# Nanobody swaps against a phage tail assembly protein

The target is a phage tail assembly protein from Bacillales.

Target sequence: MKIEKQNAEEQTLNQNQEKEIVNEVLVQVGENETENKNPEIIIVPIKRPIDFDGTFLNEVKLDFTQMTGTQILKIDAELRAMGTGFDDLWNQTVILKLMSRASGLLEEDLKRLHGADYLEVAFRTRNFFIQW

Starting nanobody, numbered sequentially rather than by an antibody scheme: QVQLVESGGGVVQPGRSLRLSCAASGFTVGYTAMGWYRQAPGKQRELVASIYGLGGRTNYADSVKGRFTISRDNSKNTMYLQMNSLKPEDTAVYYCAKLYGDDDDGPAYWGQGTQVTVSS

Predicted complex (target, then binder):
């Protein structure tokens, strides 16, 4: 990686050519760091994409930034109406509801994923809460 | 962060058309449950139209069926509301909203709204 130009070059670049390089890369230097810096947002690649009516699902974005206690209580209420409960994070129905709210995908659409892709999304969802 | 920005509102005469746009960021419009709501002065905010799922299933309030069409353009991450045959009763602030799937919980996020005024 030869990105660490000498300090003098970087200084001159910032002053004279900064906008051209930044704009052309479109970057955001944050794009060179395309890693997701917000730990509450997780991008899960889908290896067997779903194509439905021209929509091509090749990744699932899990966004936990608005996953409040209110959202947890709403999931619990749905589970109680089904005759079950919010047992733990290994309950598959619990995880499905969490990943549906975090992704914006309907539960029925998530169920259409290949099982390996489904389990990867579910794993990332569970691990977010375990490691928080 | 989720952002919803409405545009396309304005003042029009009865019988005319408007198209509202909702530009979204922070999530994918193409499979996320979303809706248009409106609030007339002195009234409660009401659902006008919704679109959800990978198949883009739509629902409409009875008062707008046949006149309004909700749609989305996944390449622009934008949802639309085509409003034809506008009536004075359609006068309201229109809000774009991101829903929690089947929507009985109400919207998760709101836009700031765009005014539509139908005056004769």
């Amino acid at each position: 990686m030869k990105i660490e130009k000498q300090n003098a070059e970087e200084q001159t670049l910032n002053q004279n050519q900064e906008k051209e390089i930044v704009n052309e890369v479109l970057v955001q230097v944050g794009e060179n760091e395309t890693e997701n810096k917000n730990p509450e947002i997780i991008i899960v690649p889908i290896k067997r994409p779903i194509d439905f009516d021209g929509t091509f699902l090749n990744e699932v974005k899990l966004d936990f930034t608005q996953m409040t206690g209110t959202q947890i209580l709403k999931i619990d209420a749905e589970l109680r109406a089904m005759g079950t409960g919010f047992d733990d994070l290994w309950n598959q129905t619990v995880i499905l509801k969490l990943m549906s709210r975090a992704s914006g995908l309907l539960e029925e659409d998530l169920k259409r994923l290949h099982g390996a892709d489904y389990l990867e999304v579910a794993f990332r969802t569970r691990n977010f809460f375990i490691q928080w | 962060q989720v952002q919803l920005v409405e545009s396309g509102g304005g003042v029009v005469q009865p019988g005319r058309s408007l198209r509202l746009s909702c530009a979204a960021s922070g999530f994918t419009v193409g499979y996320t449950a979303m809706g248009w709501y409106r609030q007339a002065p002195g009234k409660q905010r009401e659902l006008v139209a919704s679109i959800y799922g990978l198949g883009g299933r739509t629902n409409y309030a009875d008062s707008v069926k046949g006149r309004f069409t909700i749609s989305r353009d996944n390449s622009k991450n934008t949802m639309y509301l085509q409003m034809n045959s506008l009536k004075p009763e359609d006068t309201a602030v229109y809000y774009c909203a991101k829903l929690y799937g089947d929507d009985d919980d109400g919207p998760a996020y709101w836009g700031q709204g765009t005014q539509v005024t139908v005056s004769s």

Every structure and every effect on binding described here is a computed prediction, not a measurement.

## Contacts across the CDR loops

The binder's R57 forms a salt bridge with target E108, its Y100 hydrogen-bonds to target Q71 and rests against Q71 and R101, and its D102 grazes target L106. Does swapping R to S at position 57, Y to L at position 100 and D to L at position 102 leave predicted binding unchanged?

Result: No, predicted binding goes down sharply, and the starting sequence remains the working design. No reliable complex emerges. Losing both a salt bridge and an aromatic contact may be responsible, but the swaps cannot be judged separately.

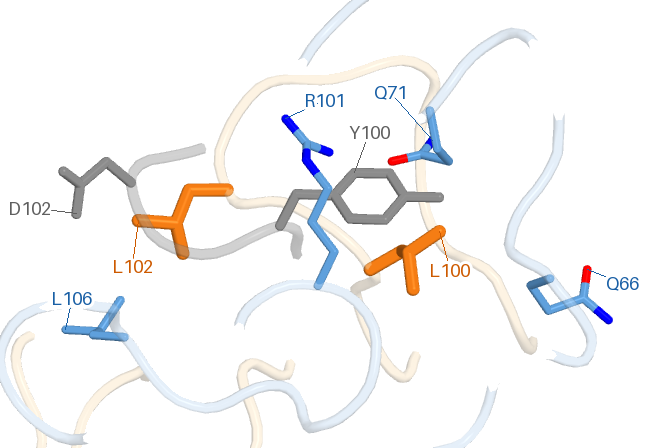
Y to L at position 100 and D to L at position 102, with old side chains gray, new ones orange, and target Q66, Q71, R101 and L106 blue. Each close-up shows one of several predicted models, with close polar atoms joined by dashes; the text follows the consensus of the predictions, so the two can differ.

The binder's T32 brushes target S103 and G104, while its L54 nestles against target I50, F52 and D109, with a backbone hydrogen bond to D109. What happens to predicted affinity with T to N at position 32, L to F at position 54 and Y to E at position 100?

Result: It drops steeply, and the variant, which has no dependable placement, is discarded. Glutamate might seem a match for target R101, but it probably replaces the ring's packing poorly. The other swaps may also contribute.

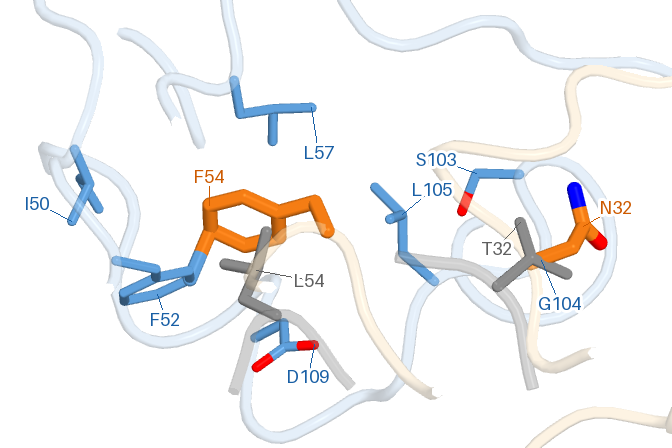
L to F at position 54 and T to N at position 32, with target I50, F52, S103, G104 and D109.

Binder T32 and D102 touch the target only lightly, whereas L54 sits firmly beside target I50 and F52. Does predicted binding rise after T to I at position 32, L to I at position 54 and D to A at position 102?

Result: No, it falls, so the working design stands. The modelled complex is too uncertain to show why. Isoleucine branches nearer the backbone than leucine and might fit position 54 less well.

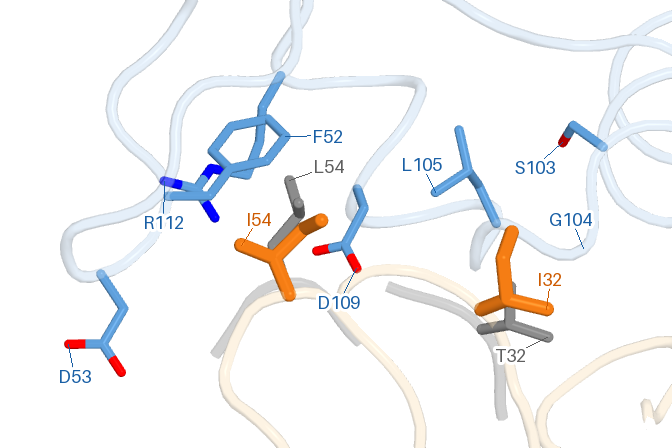
L to I at position 54 and T to I at position 32, with target F52, S103, G104 and D109.

In CDR2, binder Y52 lies against target L106, and binder L54 against target I50, F52 and D109. Does Y to R at position 52, together with L to F at position 54, leave predicted binding unchanged?

Result: No, predicted binding goes up greatly, and this becomes the working design. R52 still meets target L106, while F54 keeps leucine's contacts and adds target L57. The binder shifts: its Y31 reaches target T55, its T32 settles on target G104 and its D102 hydrogen-bonds to target S100, although its R57 loses the salt bridge. Better overall seating probably explains the gain, which cannot be credited to either swap alone.

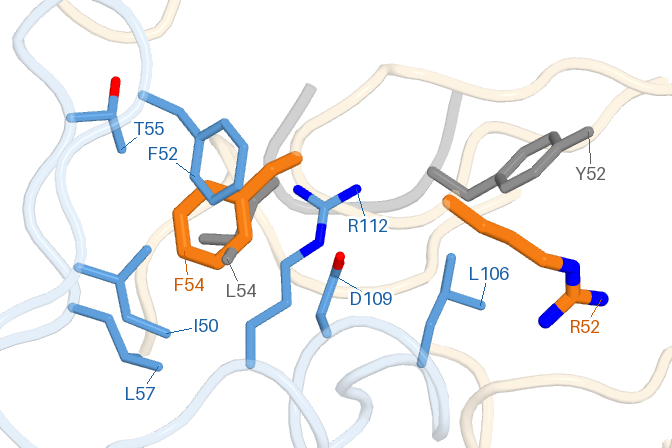
L to F at position 54 and Y to R at position 52, with target I50, F52, L57, L106 and D109.

## CDR3 beside target Q66, S100 and R101

Binder D102 now hydrogen-bonds to target S100 and the backbone of E107, lying against L106 and E107 despite the latter's like charge. Binder A108 touches target Q66. What do D to F at position 102 and A to Y at position 108 do to predicted affinity?

Result: They reduce it greatly, and neither is kept. No credible binding arrangement is found. Phenylalanine cannot make aspartate's side-chain hydrogen bonds, and either new ring could crowd the interface.

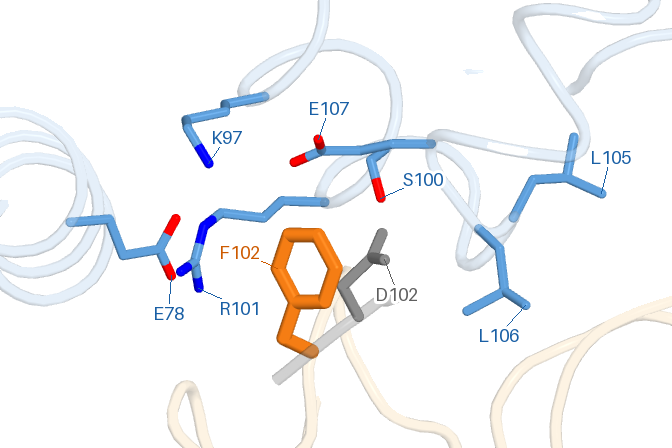
D to F at position 102, with the variant laid onto the earlier design's pose near target S100, L106 and E107.

Binder Y100 now lies against target Q66, Q71 and R101 and hydrogen-bonds to the Q66 backbone. Does predicted binding rise after Y to L at position 100 alone?

Result: No, it falls, and tyrosine stays. Leucine still meets target Q71 and R101 but loses Q66. Binder D102 gives up its hydrogen bond to target S100 and its packing against E107, while binder D103 gains a hydrogen bond to target Q71 and a salt bridge with K74. Leucine seems too short to span the site.

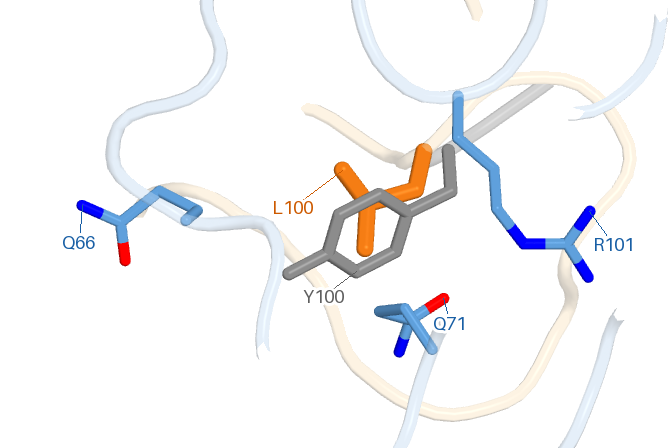
Y to L at position 100, with target Q66, Q71 and R101.

The same binder tyrosine offers both a ring for packing and a hydroxyl for the target Q66 backbone. Does Y to F at position 100 leave predicted binding unchanged?

Result: No, predicted binding goes up, and F100 enters the working design. The hydrogen bond disappears, but the ring still covers target Q66, Q71 and R101. Binder D103 trades a salt bridge with target R101 for one with K74 and a hydrogen bond to Q71. The leucine variant makes those same gains, so the ring's reach probably separates the two, and the hydroxyl appears dispensable here.

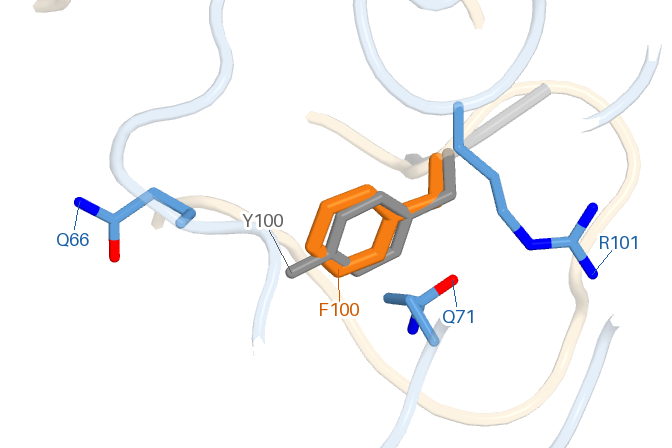
Y to F at position 100, with target Q66, Q71 and R101.

## Around the target's G104 to L106 loop

Binder R57 now only skims target L106 and E108. What does R to G at position 57 do to predicted affinity?

Result: It reduces it severely, leaving no trustworthy complex, so arginine stays. Such light contacts do not explain so large a loss. Glycine may loosen CDR2, or the positive charge may help near the target's acidic E107 to D109 stretch even without a salt bridge.

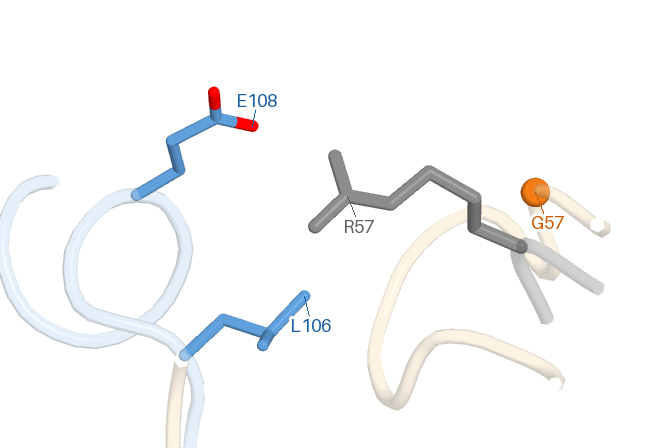
R to G at position 57, with target L106 and E108.

Binder Y31 rests on target T55, L57 and L105, and binder G101 lightly touches target S100 and G104 to L106. Binder Y109 hydrogen-bonds to target D63 and T65 and lies against D63 and Q66. Does predicted binding rise after Y to L at position 31, G to V at position 101 and Y to N at position 109?

Result: No, it falls a long way, and the swaps are dropped. The binder cannot be placed reliably. Removing two packed rings and adding bulk at a glycine are both plausible causes.

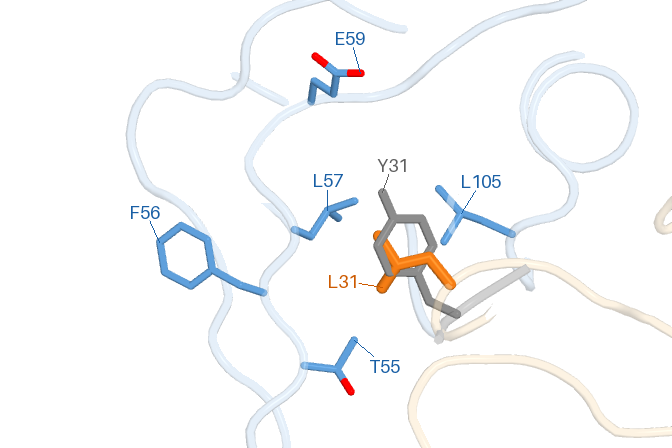
Y to L at position 31, with the variant laid onto the earlier design's pose near target T55, L57 and L105.

Binder G101, having no side chain, makes only glancing contact with target S100 and the neighbouring loop. Does G to N at position 101 alone leave predicted binding unchanged?

Result: No, predicted binding goes down, and glycine stays. N101 hydrogen-bonds to target S100, and binder D104 gains a backbone hydrogen bond to target K74. However, binder D102 leaves target L106, binder D103 loses its bond to target Q71, and binder D102 and D105 both approach the like-charged target E78. Making room for a side chain seems to cost more than the new bonds repay.

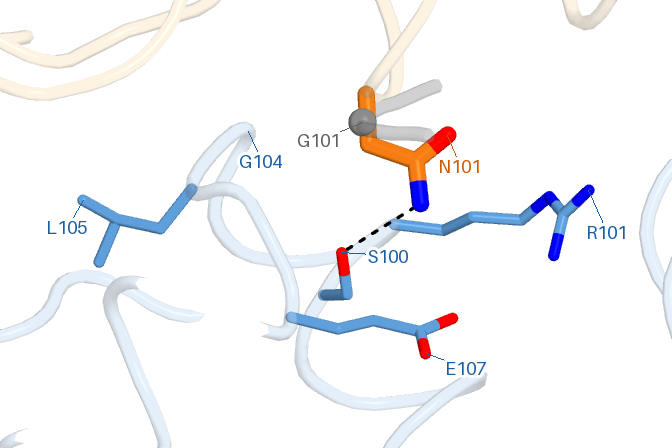
G to N at position 101, with target S100, R101, G104, L105 and E107.

## The target's F52 and L57 patch

Binder F54 contacts target F52, T55, L57 and D109, binder F100 covers target Q66, Q71 and R101, and binder P107 has no consistent partner. What happens to predicted affinity with F to L at position 54, F to Y at position 100 and P to A at position 107?

Result: It rises, and all three swaps join the working design. L54 keeps the same contacts, including the backbone hydrogen bond to target D109. Y100 regains its bond to the target Q66 backbone, while binder D103 loses its bond to target Q71. These contacts do not readily explain the gain, since phenylalanine beats tyrosine when position 100 changes alone. Removing proline may let CDR3 settle better, but that swap is not isolated.

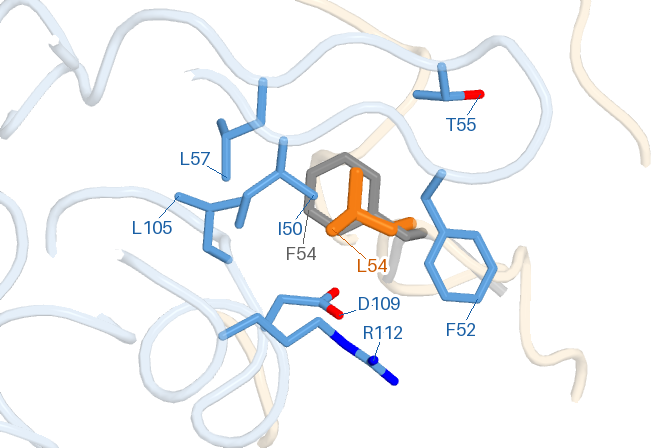
F to L at position 54, with target F52, T55, L57 and D109.

Binder Y31 and L54 both lean on target T55 and L57, and binder G55 just reaches target F52. Does predicted binding rise after Y to V at position 31, L to R at position 54 and G to Y at position 55?

Result: No, it falls, and the variant is set aside. V31 meets target F52 and L105, and Y55 only grazes target R112. R54 retains target F52 and D109 but lies against the like-charged R112. Binder D105 also loses its packing and backbone bond with target K74. Uncovering target T55 and L57 and pairing two positive charges probably outweigh new hydrogen bonds from CDR3 to target S100 and Q71.

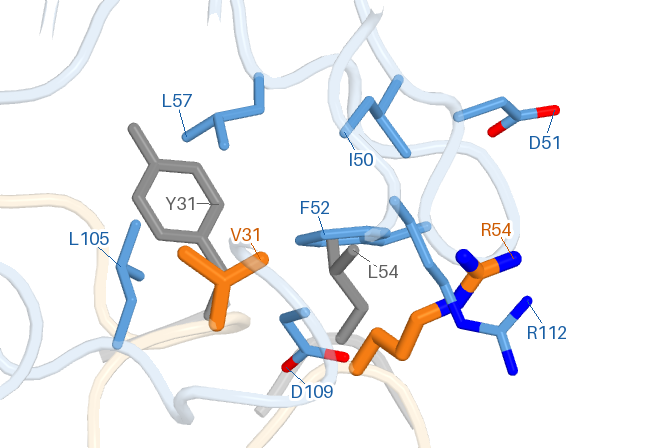
L to R at position 54 and Y to V at position 31, with target F52, L57, L105, D109 and R112.

## The acidic stretch of CDR3 and its neighbouring loops

Binder D103 forms a salt bridge with target K74 while sitting near the like-charged E78. Does D to E at position 103 leave predicted binding unchanged?

Result: No, predicted binding goes down, and aspartate stays. E103 finds no lasting contact, and binder D102 loses its hydrogen bonds to target S100 and E107 and its packing against L106. Binder D105 picks up target Q71 and R101 but nears E78. The charge is the same, so the extra length probably unsettles the loop.

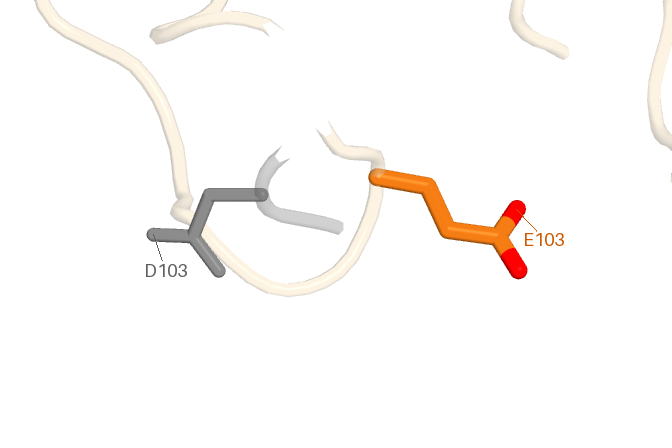
D to E at position 103, with the old binder laid onto the new pose and no target residue close enough to draw.

Binder Y100 spans target Q66, Q71 and R101, binder D102 bonds to target S100 and E107, and binder D103 pairs with target K74. What do Y to L at position 100, D to L at position 102 and D to E at position 103 do to predicted affinity?

Result: They cut it sharply, with no convincing complex, and are not kept. The swaps at 100 and 103 each lower predicted binding alone, and losing the polar side chain at 102 may compound the damage.

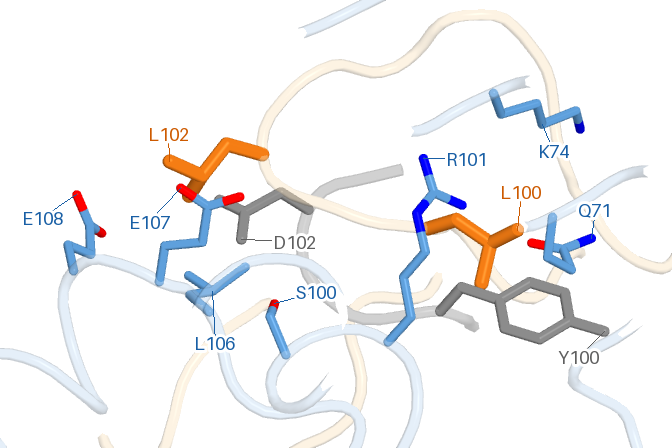
D to L at position 102 and Y to L at position 100, with target Q71, S100, R101, L106 and E107.

In CDR1, binder T32 rests on target G104, and binder A33 joins that glycine through a backbone-to-backbone hydrogen bond. Binder D102 holds target S100 and E107 nearby. Does predicted binding rise after T to D at position 32, A to N at position 33 and D to H at position 102?

Result: No, it falls steeply, and the working design is unchanged. The binder's position is unresolved. The swaps may disturb its close approach to the target loop from two sides at once.

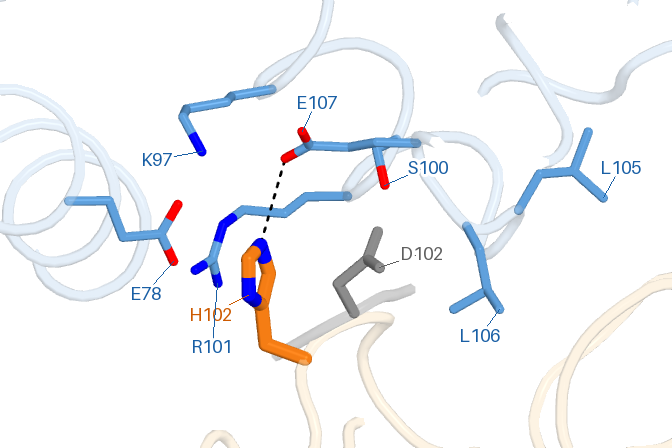
D to H at position 102, with target E78, S100, L106 and E107.

Binder R52 lies along target L106, while binder Y100 covers target Q66, Q71 and R101. Does R to S at position 52, combined with Y to L at position 100, leave predicted binding unchanged?

Result: No, predicted binding goes down heavily, and both swaps are discarded. No well-defined complex appears. Leucine alone causes a milder loss in an earlier working design, which suggests that shortening the side chain at 52 adds a cost of its own.

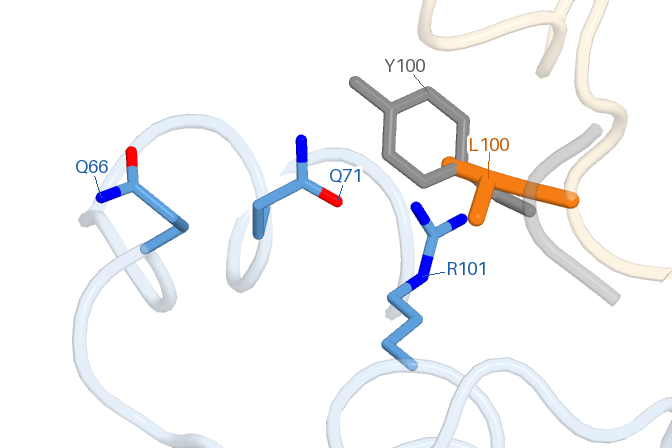
Y to L at position 100, with target Q66, Q71 and R101.

Binder L54 fits against target F52, T55, L57 and D109, and binder Y100 adds a hydrogen bond to its packing at target Q66. What do L to I at position 54 and Y to P at position 100 do to predicted affinity?

Result: They reduce it greatly and are not carried forward. The model cannot seat the binder with any certainty. Proline removes the aromatic ring and constrains the backbone, making it a likely cause, though isoleucine may contribute.

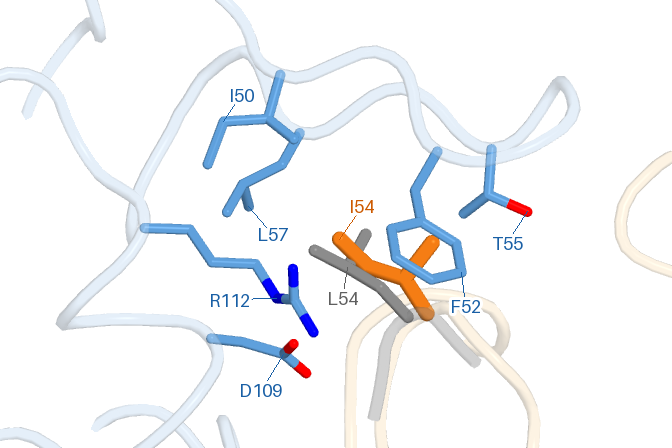
L to I at position 54, with the variant laid onto the earlier design's pose near target F52, T55, L57 and D109.

Binder A33 bonds through its backbone to target G104, binder D102 engages target S100, L106 and E107, and binder D103 pairs with target K74. Does predicted binding rise after A to S at position 33, D to H at position 102 and D to V at position 103?

Result: No, it falls sharply, and the working design stands. S33 keeps the backbone bond and adds a side-chain bond to target G104, but H102 merely brushes target E78 and V103 has no stable partner. Binder D105 moves its salt bridge from target K74 to R101 and approaches E78. Losing the aspartates' network probably outweighs anything serine adds.

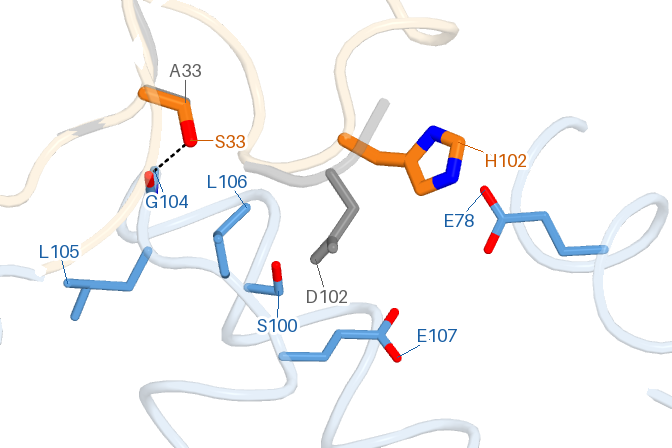
D to H at position 102 and A to S at position 33, with target E78, S100, G104 and E107.

## The whole interface

The best design overall carries Y to R at position 52 and P to A at position 107. It has a confidently modelled interface and is predicted to bind far better than the start. Positions 54 and 100 are back to their original residues, and neither retained swap is tested alone.

Final sequence: QVQLVESGGGVVQPGRSLRLSCAASGFTVGYTAMGWYRQAPGKQRELVASIRGLGGRTNYADSVKGRFTISRDNSKNTMYLQMNSLKPEDTAVYYCAKLYGDDDDGAAYWGQGTQVTVSS

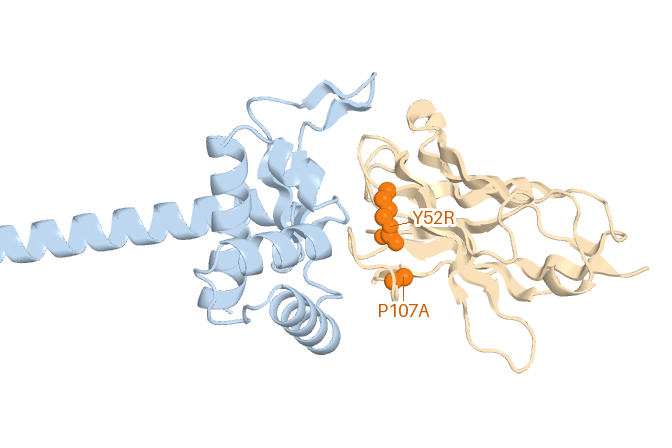
The whole final complex, with the target pale blue, the binder pale orange and the side chains that differ from the start as orange spheres.

## What this target wants from a binder

The predictions favor hydrophobic cover for target F52, T55, L57 and L105, supplied by binder Y31 and by leucine or phenylalanine at position 54. They also favor an aromatic ring at binder position 100 spanning target Q66, Q71 and R101, where tyrosine and phenylalanine both serve. In the best model, binder Y109 extends this surface with hydrogen bonds to target D63 and T65.

Around target G104, the favored designs keep small binder residues: T32, A33 and G101. In CDR2 they place R52 against target L106 and retain R57, which pairs with target E108 in the final complex. In CDR3 they keep short acidic side chains, with D102 bonding to target S100 and the E107 backbone, and binder D103 and D105 pairing with target K74. Binder A107 may help through loop shape rather than contact.

Single swaps argue against glycine at binder position 57, leucine at 100, asparagine at 101 and glutamate at 103. Combined swaps suggest, less firmly, avoiding isoleucine or arginine at 54, smaller residues at 31, serine at 52 and replacements for D102. Overall, the predictions favor preserving the packing and the CDR3 network over adding a hydrogen bond that disturbs them.